The target is a bacterial regulatory protein of the adaptive response, or possibly one domain of it. Its site combines a helix carrying Glu13, His14 and Leu17, a loop bearing Arg31, and a strand running through Phe59 and Tyr60 toward Pro61.

Target sequence: MMKKLTPSVAMSEHQALYAALSARDRKFDGRFFVGVSSTGIYCRPVCSARTPKSENCSFYPSAAAAELAGFRPA

The binder is a nanobody, numbered sequentially rather than by an antibody scheme.

Starting sequence: QVQLQESGGGLVQAGGSLRLSCAASGSNISLFSMGWYRQAPGKEREFVATISFTGTTYYADSVKGRFTISRDNAKNTVYLQMNSLKPEDTAVYYCAVSAVTPRPPGREYAYWGQGTQVTVSS

Co-folded model of the target and the binder:
Amino acid sequence: MMKKLTPSVAMSEHQALYAALSARDRKFDGRFFVGVSSTGIYCRPVCSARTPKSENCSFYPSAAAAELAGFRPA
Amino acid sequence: QVQLQESGGGLVQAGGSLRLSCAASGSNISLFSMGWYRQAPGKEREFVATISFTGTTYYADSVKGRFTISRDNAKNTVYLQMNSLKPEDTAVYYCAVSAVTPRPPGREYAYWGQGTQVTVSS
Repeated sequence: MMKKLTPSVAMSEHQALYAALSARDRKFDGRFFVGVSSTGIYCRPVCSARTPKSENCSFYPSAAAAELAGFRPA
Repeated sequence: QVQLQESGGGLVQAGGSLRLSCAASGSNISLFSMGWYRQAPGKEREFVATISFTGTTYYADSVKGRFTISRDNAKNTVYLQMNSLKPEDTAVYYCAVSAVTPRPPGREYAYWGQGTQVTVSS
């Protein structure tokens, strides 16, 4: 298993990606995917769904990575 | 899909240097932490180095001062410069990219490359 980053580093990265998701920032479309633990779906940063709670979001470099994590496409 | 391809391994004499490259395709890795891991025969895969998307680096104690991880986001590539190599550095070296989870113990996924062999002769 890859070394898990320290909480402060992981929180910084998470905060940045969550802000991009919340803003529906098109600059990030195709650059990450969000997996939503409460629903089991994954989506693009520009997806029309309502923004999930931060604690339910994990971010993946590709749709395939999100699918390997057990998420289904929205 | 993410594909990671390591290169730059080979046979080198103790004290020598090698530079490993890991090129990513199928996704942009600039927003994610990247790492290098290694596995010697009969041993568990062990952490070597990681670089966050902000450029912060972390190293295993056994390689500090000898190895340097870096990234070139324009080329979607991460590097491991290995200097002062020792026979105990002999291993297959794997590149990896991980998901970003909200908190430990969160979900964590790593995509692994196929590995590149580094052999350090005495």

All structures and binding changes here are computed, not measured. Mutations are always in the binder, and each step is compared with the working design, the best so far.

## Step 1: Val100 and Arg103

Val100→Lys and Arg103→His alter CDR3. Val100 packs against target Glu13, His14, Leu17 and Phe59, sharing a backbone hydrogen bond with the last; Arg103 has no stable contact. Under these mutations, predicted affinity goes down. No reliable pose emerges, perhaps because lysine puts charge into a partly hydrophobic patch.

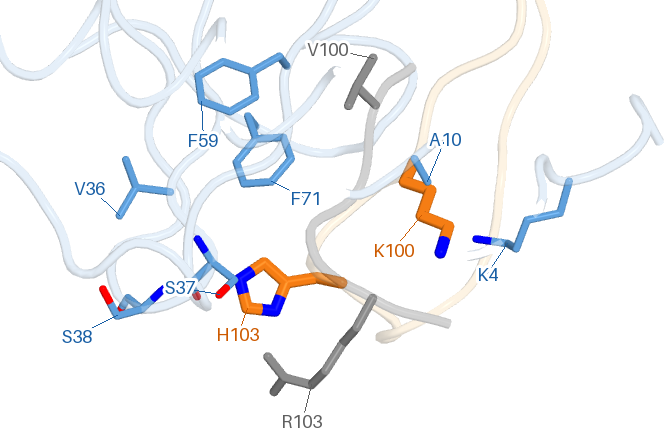
Val100→Lys and Arg103→His overlaid on the earlier pose near target Ala10 and Phe59, with old side chains gray, new ones orange and target residues blue. Here and below, any dashes link polar atoms that lie close in one sampled model; the discussion ignores those that don't recur across predictions.

## Step 2: Pro102 and Pro104

Pro102→Ile and Pro104→Ser replace two CDR3 prolines, the first touching target His14 and Glu55, the second nothing consistently. The pair is predicted to be unfavorable for binding. The model cannot place this variant confidently; the prolines may hold the loop in shape.

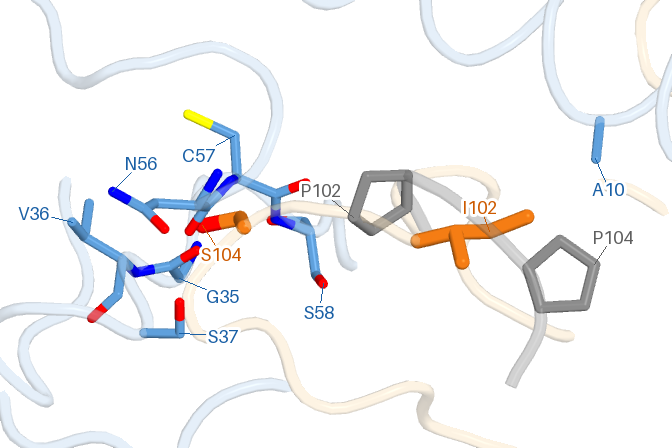
Pro102→Ile and Pro104→Ser overlaid on the earlier pose near target Cys57 and Ser58.

## Step 3: Ser33 and Phe53

Ser33→Pro in CDR1 and Phe53→Arg in CDR2 change two residues that hydrogen-bond to target Glu13, which Phe53 also packs against. The variant is predicted to bind more tightly, and both mutations stay. The pose shifts, with Pro33 resting on Glu13 and Arg53 keeping the backbone hydrogen bond. Positive charge near the glutamate may help, though neither mutation is tested alone.

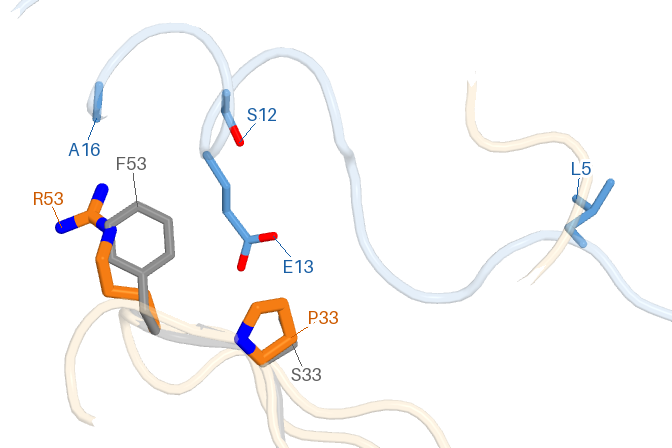
Phe53→Arg and Ser33→Pro beside target Glu13 and Ala16.

## Step 4: Leu31 and Arg107

Next come Leu31→Val and Arg107→Gly. Leu31, in CDR1, nestles against target Leu17, Phe28 and Arg31, while Arg107, in CDR3, grazes target Thr6. Modelled binding is weaker than the working design's. The pose becomes uncertain; valine may be too short to span those three residues.

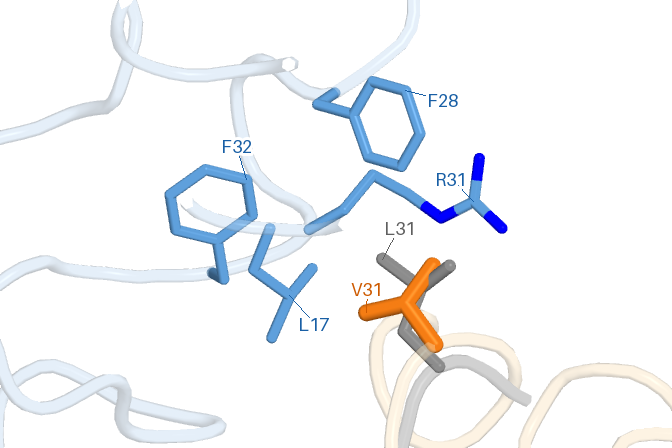
Leu31→Val with target Leu17, Phe28 and Arg31.

## Step 5: Leu31 and Arg107

Leu31→Tyr and Arg107→Ser revisit the same positions and contacts. Against the working design, they lower predicted affinity. Tyr31 reaches target Phe28 and Arg31 but misses Leu17, and Ser107 finds no steady partner. Binder Ser30 also loses its hydrogen bond to target Arg31, suggesting that the ring disturbs CDR1.

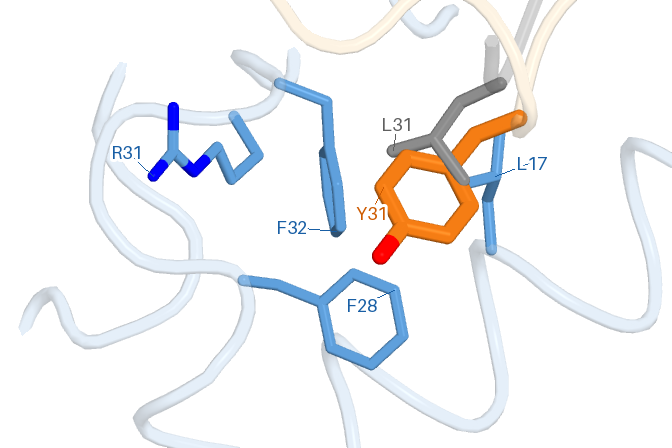
Leu31→Tyr with target Leu17, Phe28 and Arg31.

## Step 6: Ser52

Ser52→Val changes a CDR2 residue that only brushes target Glu13. The binder is expected to gain affinity, and Val52 is carried forward. It packs against target Leu5 and Glu13, and in the shifted pose binder Phe32 reaches target Leu17. The added nonpolar contact plausibly explains the gain.

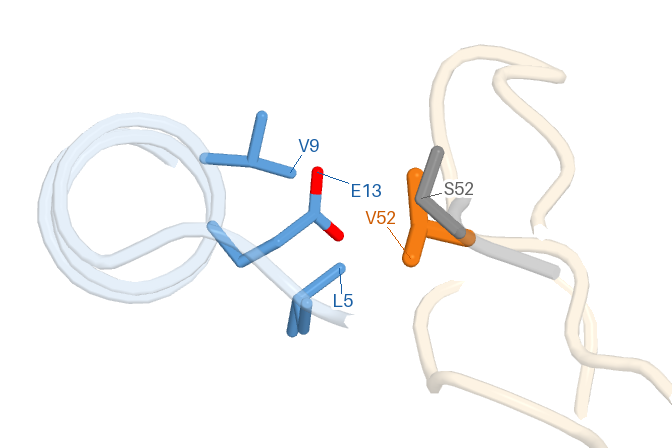
Ser52→Val among target Leu5, Val9 and Glu13.

## Step 7: Arg53 and Arg107

Arg53→Thr and Arg107→Glu remove two positive charges. Arg53 by now forms a salt bridge with target Glu13, while Arg107 has no regular partner. Predicted affinity falls sharply. Thr53 hydrogen-bonds to Glu13 but cannot pair charges with it, and Glu107 merely skims target Lys3. The lost bridge probably contributes, as may a shift that costs binder Leu31 and Val52 their contacts with target Leu17 and Leu5, respectively.

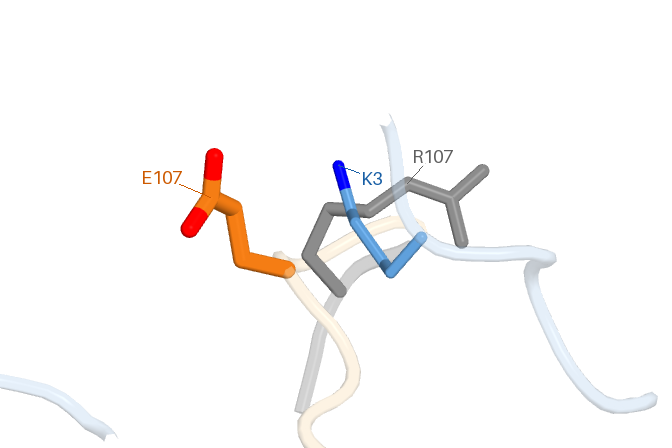
Arg107→Glu near target Lys3, with the old binder overlaid on the new pose.

## Step 8: Asn28, Phe32 and Glu108

Asn28→Gly, Phe32→Pro and Glu108→Lys come together. Asn28 touches target Arg31, Glu108 touches target Met2, and binder Phe32 lies among target Leu17, Phe32, Phe59, Tyr60 and Pro61. The set is predicted to be strongly unfavorable, and yields no dependable pose. Removing the ring from that aromatic cluster is the likeliest cause, though it is not isolated.

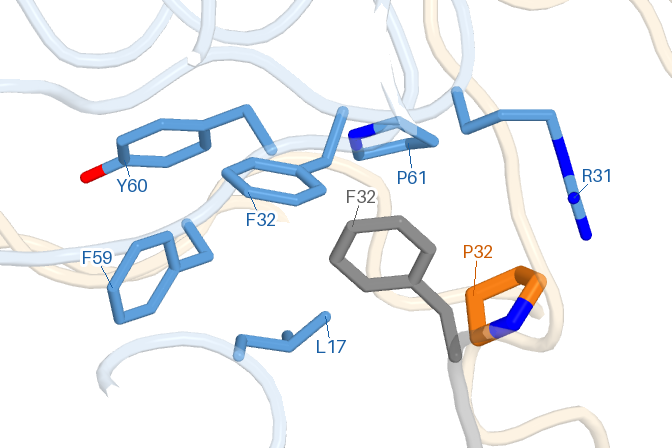
Phe32→Pro overlaid on the earlier pose among target Phe32, Phe59 and Tyr60.

## Step 9: Val52

Val52→Arg replaces the valine lying against target Leu5 and Glu13. The model predicts looser binding. Arg52 forms a salt bridge with Glu13 but gives up Leu5, and the pose moves, breaking framework contacts with target Met1, Lys4 and Pro61. The bridge apparently does not repay those losses.

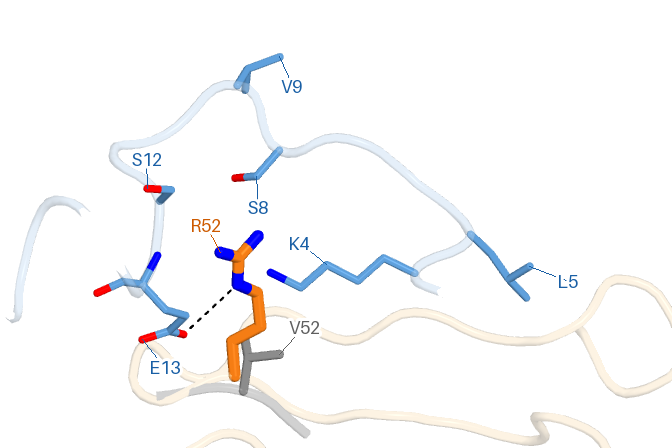
Val52→Arg near target Leu5, Val9 and Glu13.

## Step 10: Ser27, Asn28 and Val52

Ser27→Leu and Asn28→Asp, both in CDR1, now accompany Val52→Arg. Ser27 grazes target Pro61 and Ser62, Asn28 leans on target Arg31, and Val52 contacts target Leu5 and Glu13. Computed binding is stronger, and all three join the working design. Leu27 packs on Pro61, while Asp28 and Arg52 form salt bridges with Arg31 and Glu13, respectively. Since Val52→Arg alone scores worse, the CDR1 pair evidently tips the balance, by itself or in concert with the arginine.

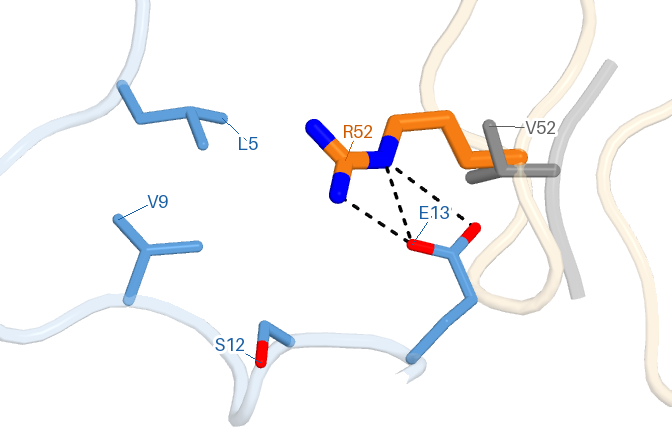
Val52→Arg beside target Val9, Ser12 and Glu13.

## Step 11: Leu31 and Pro102

Leu31→Arg and Pro102→His change the leucine against target Leu17, Phe28 and Arg31 and the proline against target His14, Glu55, Cys57 and Ser58. Together they greatly lower predicted affinity. No trustworthy pose results. Charge repulsion from target Arg31 and a loosened CDR3 are both plausible.

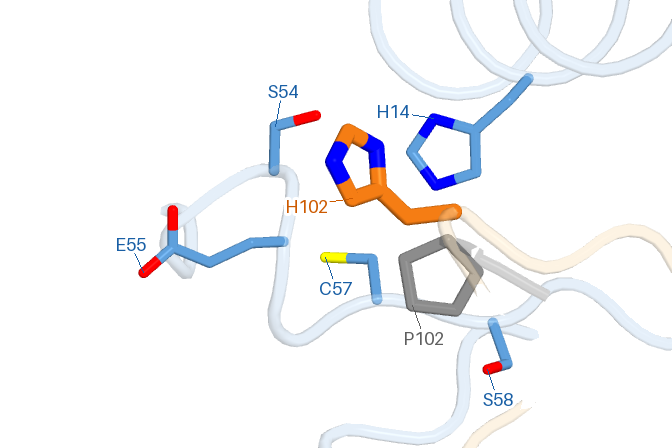
Pro102→His near target His14, Glu55, Cys57 and Ser58.

## Step 12: Leu31

Leu31→Tyr is now made alone, with the leucine still touching target Leu17, Phe28 and Arg31. The binder is expected to lose affinity. Tyrosine keeps Leu17 and Phe28 but drops Arg31. As in step 5, it holds only two of the three, which suggests leucine's shape fits better.

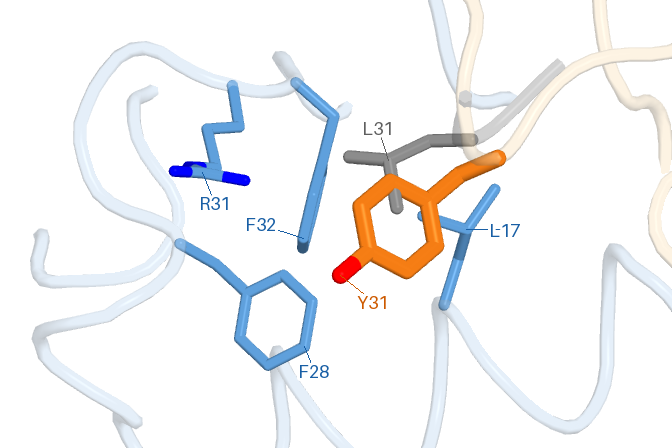
Leu31→Tyr among target Leu17, Phe28, Arg31 and Phe32.

## Step 13: Thr54 and Tyr111

Thr54→Phe in CDR2 is paired with Tyr111→Leu in CDR3. Thr54 touches target Ala10; Tyr111 packs on target Ala64, Ala65 and Leu68 and hydrogen-bonds to Ser62 and the Ala65 backbone. Predicted affinity goes up, and both are kept. In a shifted pose, Phe54 lies against target Glu13 and Ala16, while Leu111 has no lasting contact. Covering the helix may help, but the contacts do not explain why losing the tyrosine is tolerated.

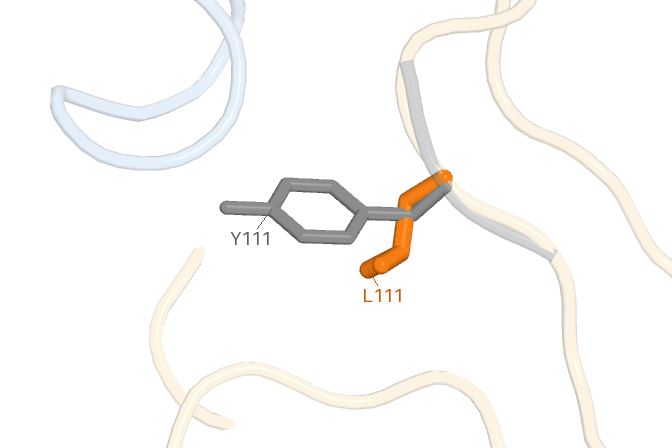
Tyr111→Leu, with the old binder overlaid on the new pose and no target residue close enough to draw.

## Step 14: Ser30, Arg52 and Ala99

The mutations are Ser30→Glu, Arg52→Ile and Ala99→Phe. Ser30 brushes target Arg31, Arg52 packs on target Val9 and bridges to Glu13, and Ala99 sits against target Tyr60. The combination is predicted to be very unfavorable. Glu30 gains a salt bridge to Arg31 and Phe99 adds target Pro61 and Ala65, but Ile52 cannot keep the Glu13 bridge. The binder also shifts, perhaps pushed by Phe99, so Leu31 leaves target Leu17, and Arg53 and Phe54 stop packing on Glu13.

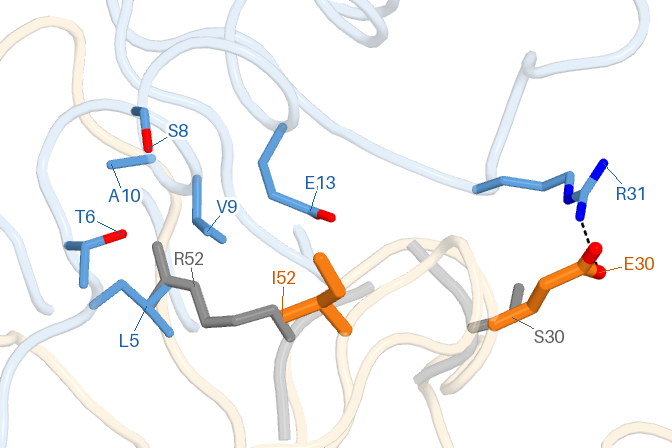
Arg52→Ile and Ser30→Glu with target Val9, Glu13 and Arg31.

## Step 15: Asp28, Arg52 and Tyr58

Asp28→Lys and Arg52→Asn replace the salt-bridge partners of target Arg31 and Glu13, and Tyr58→Gln replaces a CDR2 ring resting on target Pro7. Binding is predicted to loosen. Lys28 barely meets the like-charged Arg31, Asn52 only packs on Glu13, and Gln58 loses Pro7. The two missing bridges probably contribute, though the pose moves as well.

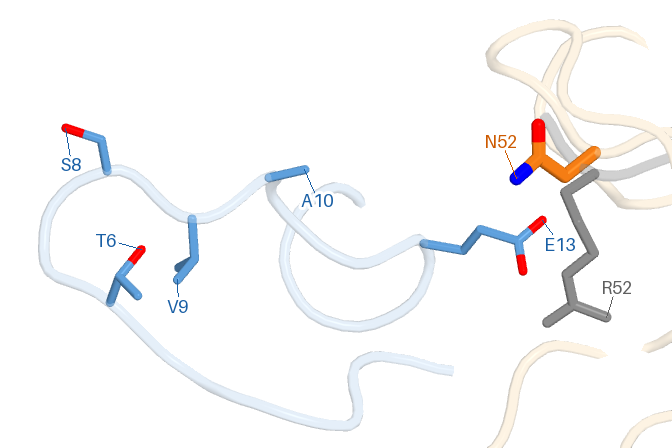
Arg52→Asn near target Val9, Ala10 and Glu13.

## Step 16: Thr101

Thr101→Tyr enlarges a CDR3 residue in glancing contact with target Val9, His14 and Ser58. Modelled binding is about on par with the working design's, so threonine stays. Tyr101 packs only on Ser58, a small polar residue that presumably offers a ring little.

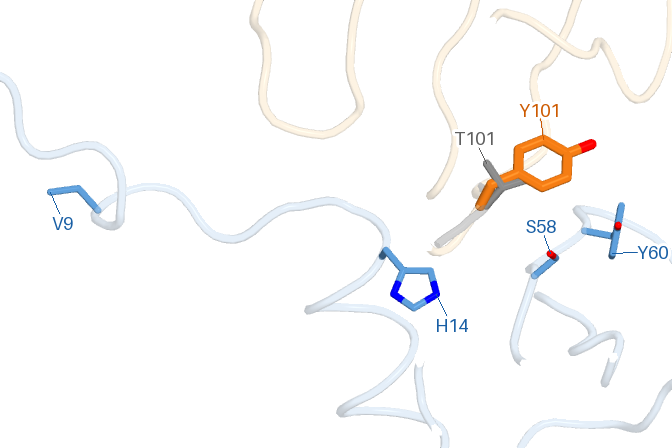
Thr101→Tyr near target Val9, His14, Ser58 and Tyr60.

## Step 17: Leu31, Arg53 and Arg107

Leu31→His, Arg53→Phe and Arg107→Phe are combined. Leu31 contacts target Leu17, Phe28 and Arg31; Arg53 packs on target Glu13 and hydrogen-bonds to it through the backbone; Arg107 touches target Thr6. They lower predicted affinity substantially. His31 loses Arg31 and Phe107 loses Thr6. Phe53 keeps Glu13 and adds target Ala16, but Phe54 slips off Glu13 as the pose shifts. Poorer fit at position 31 and less positive charge near Glu13 may both matter.

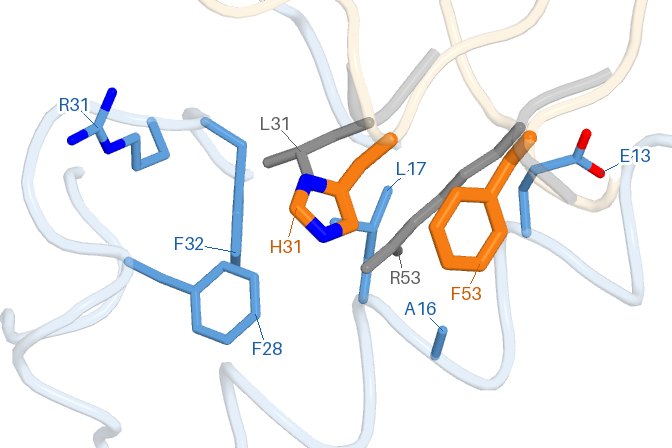
Leu31→His and Arg53→Phe with target Glu13, Ala16, Leu17 and Phe28.

## What the target wants

The best design is that of step 13, with a confidently modelled interface and far better predicted binding than the start. It carries Ser27→Leu, Asn28→Asp, Ser33→Pro, Ser52→Arg, Phe53→Arg, Thr54→Phe and Tyr111→Leu.

Final sequence: QVQLQESGGGLVQAGGSLRLSCAASGLDISLFPMGWYRQAPGKEREFVATIRRFGTTYYADSVKGRFTISRDNAKNTVYLQMNSLKPEDTAVYYCAVSAVTPRPPGREYALWGQGTQVTVSS

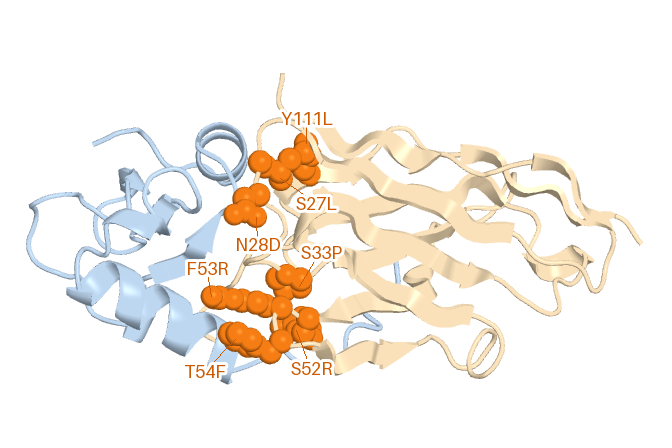
The final complex, with the target pale blue, the binder pale orange and side chains differing from the start as orange spheres.

The predictions favor a nonpolar center: binder Leu31 against target Leu17 and Phe28, binder Phe32 in the aromatic cluster around target Phe59, and binder Val100 and Pro102 along the target's strand. Around it they favor an acid at binder position 28 for target Arg31, Leu27 on target Pro61, and Pro33, Arg52, Arg53 and Phe54 surrounding target Glu13. Most of these preferences come from combined mutations, and Arg52 is favored only alongside Leu27 and Asp28.

They disfavor replacing binder Leu31, putting charge or proline into the nonpolar center, and stripping the arginines near target Glu13. A new salt bridge is not enough when packing elsewhere is lost.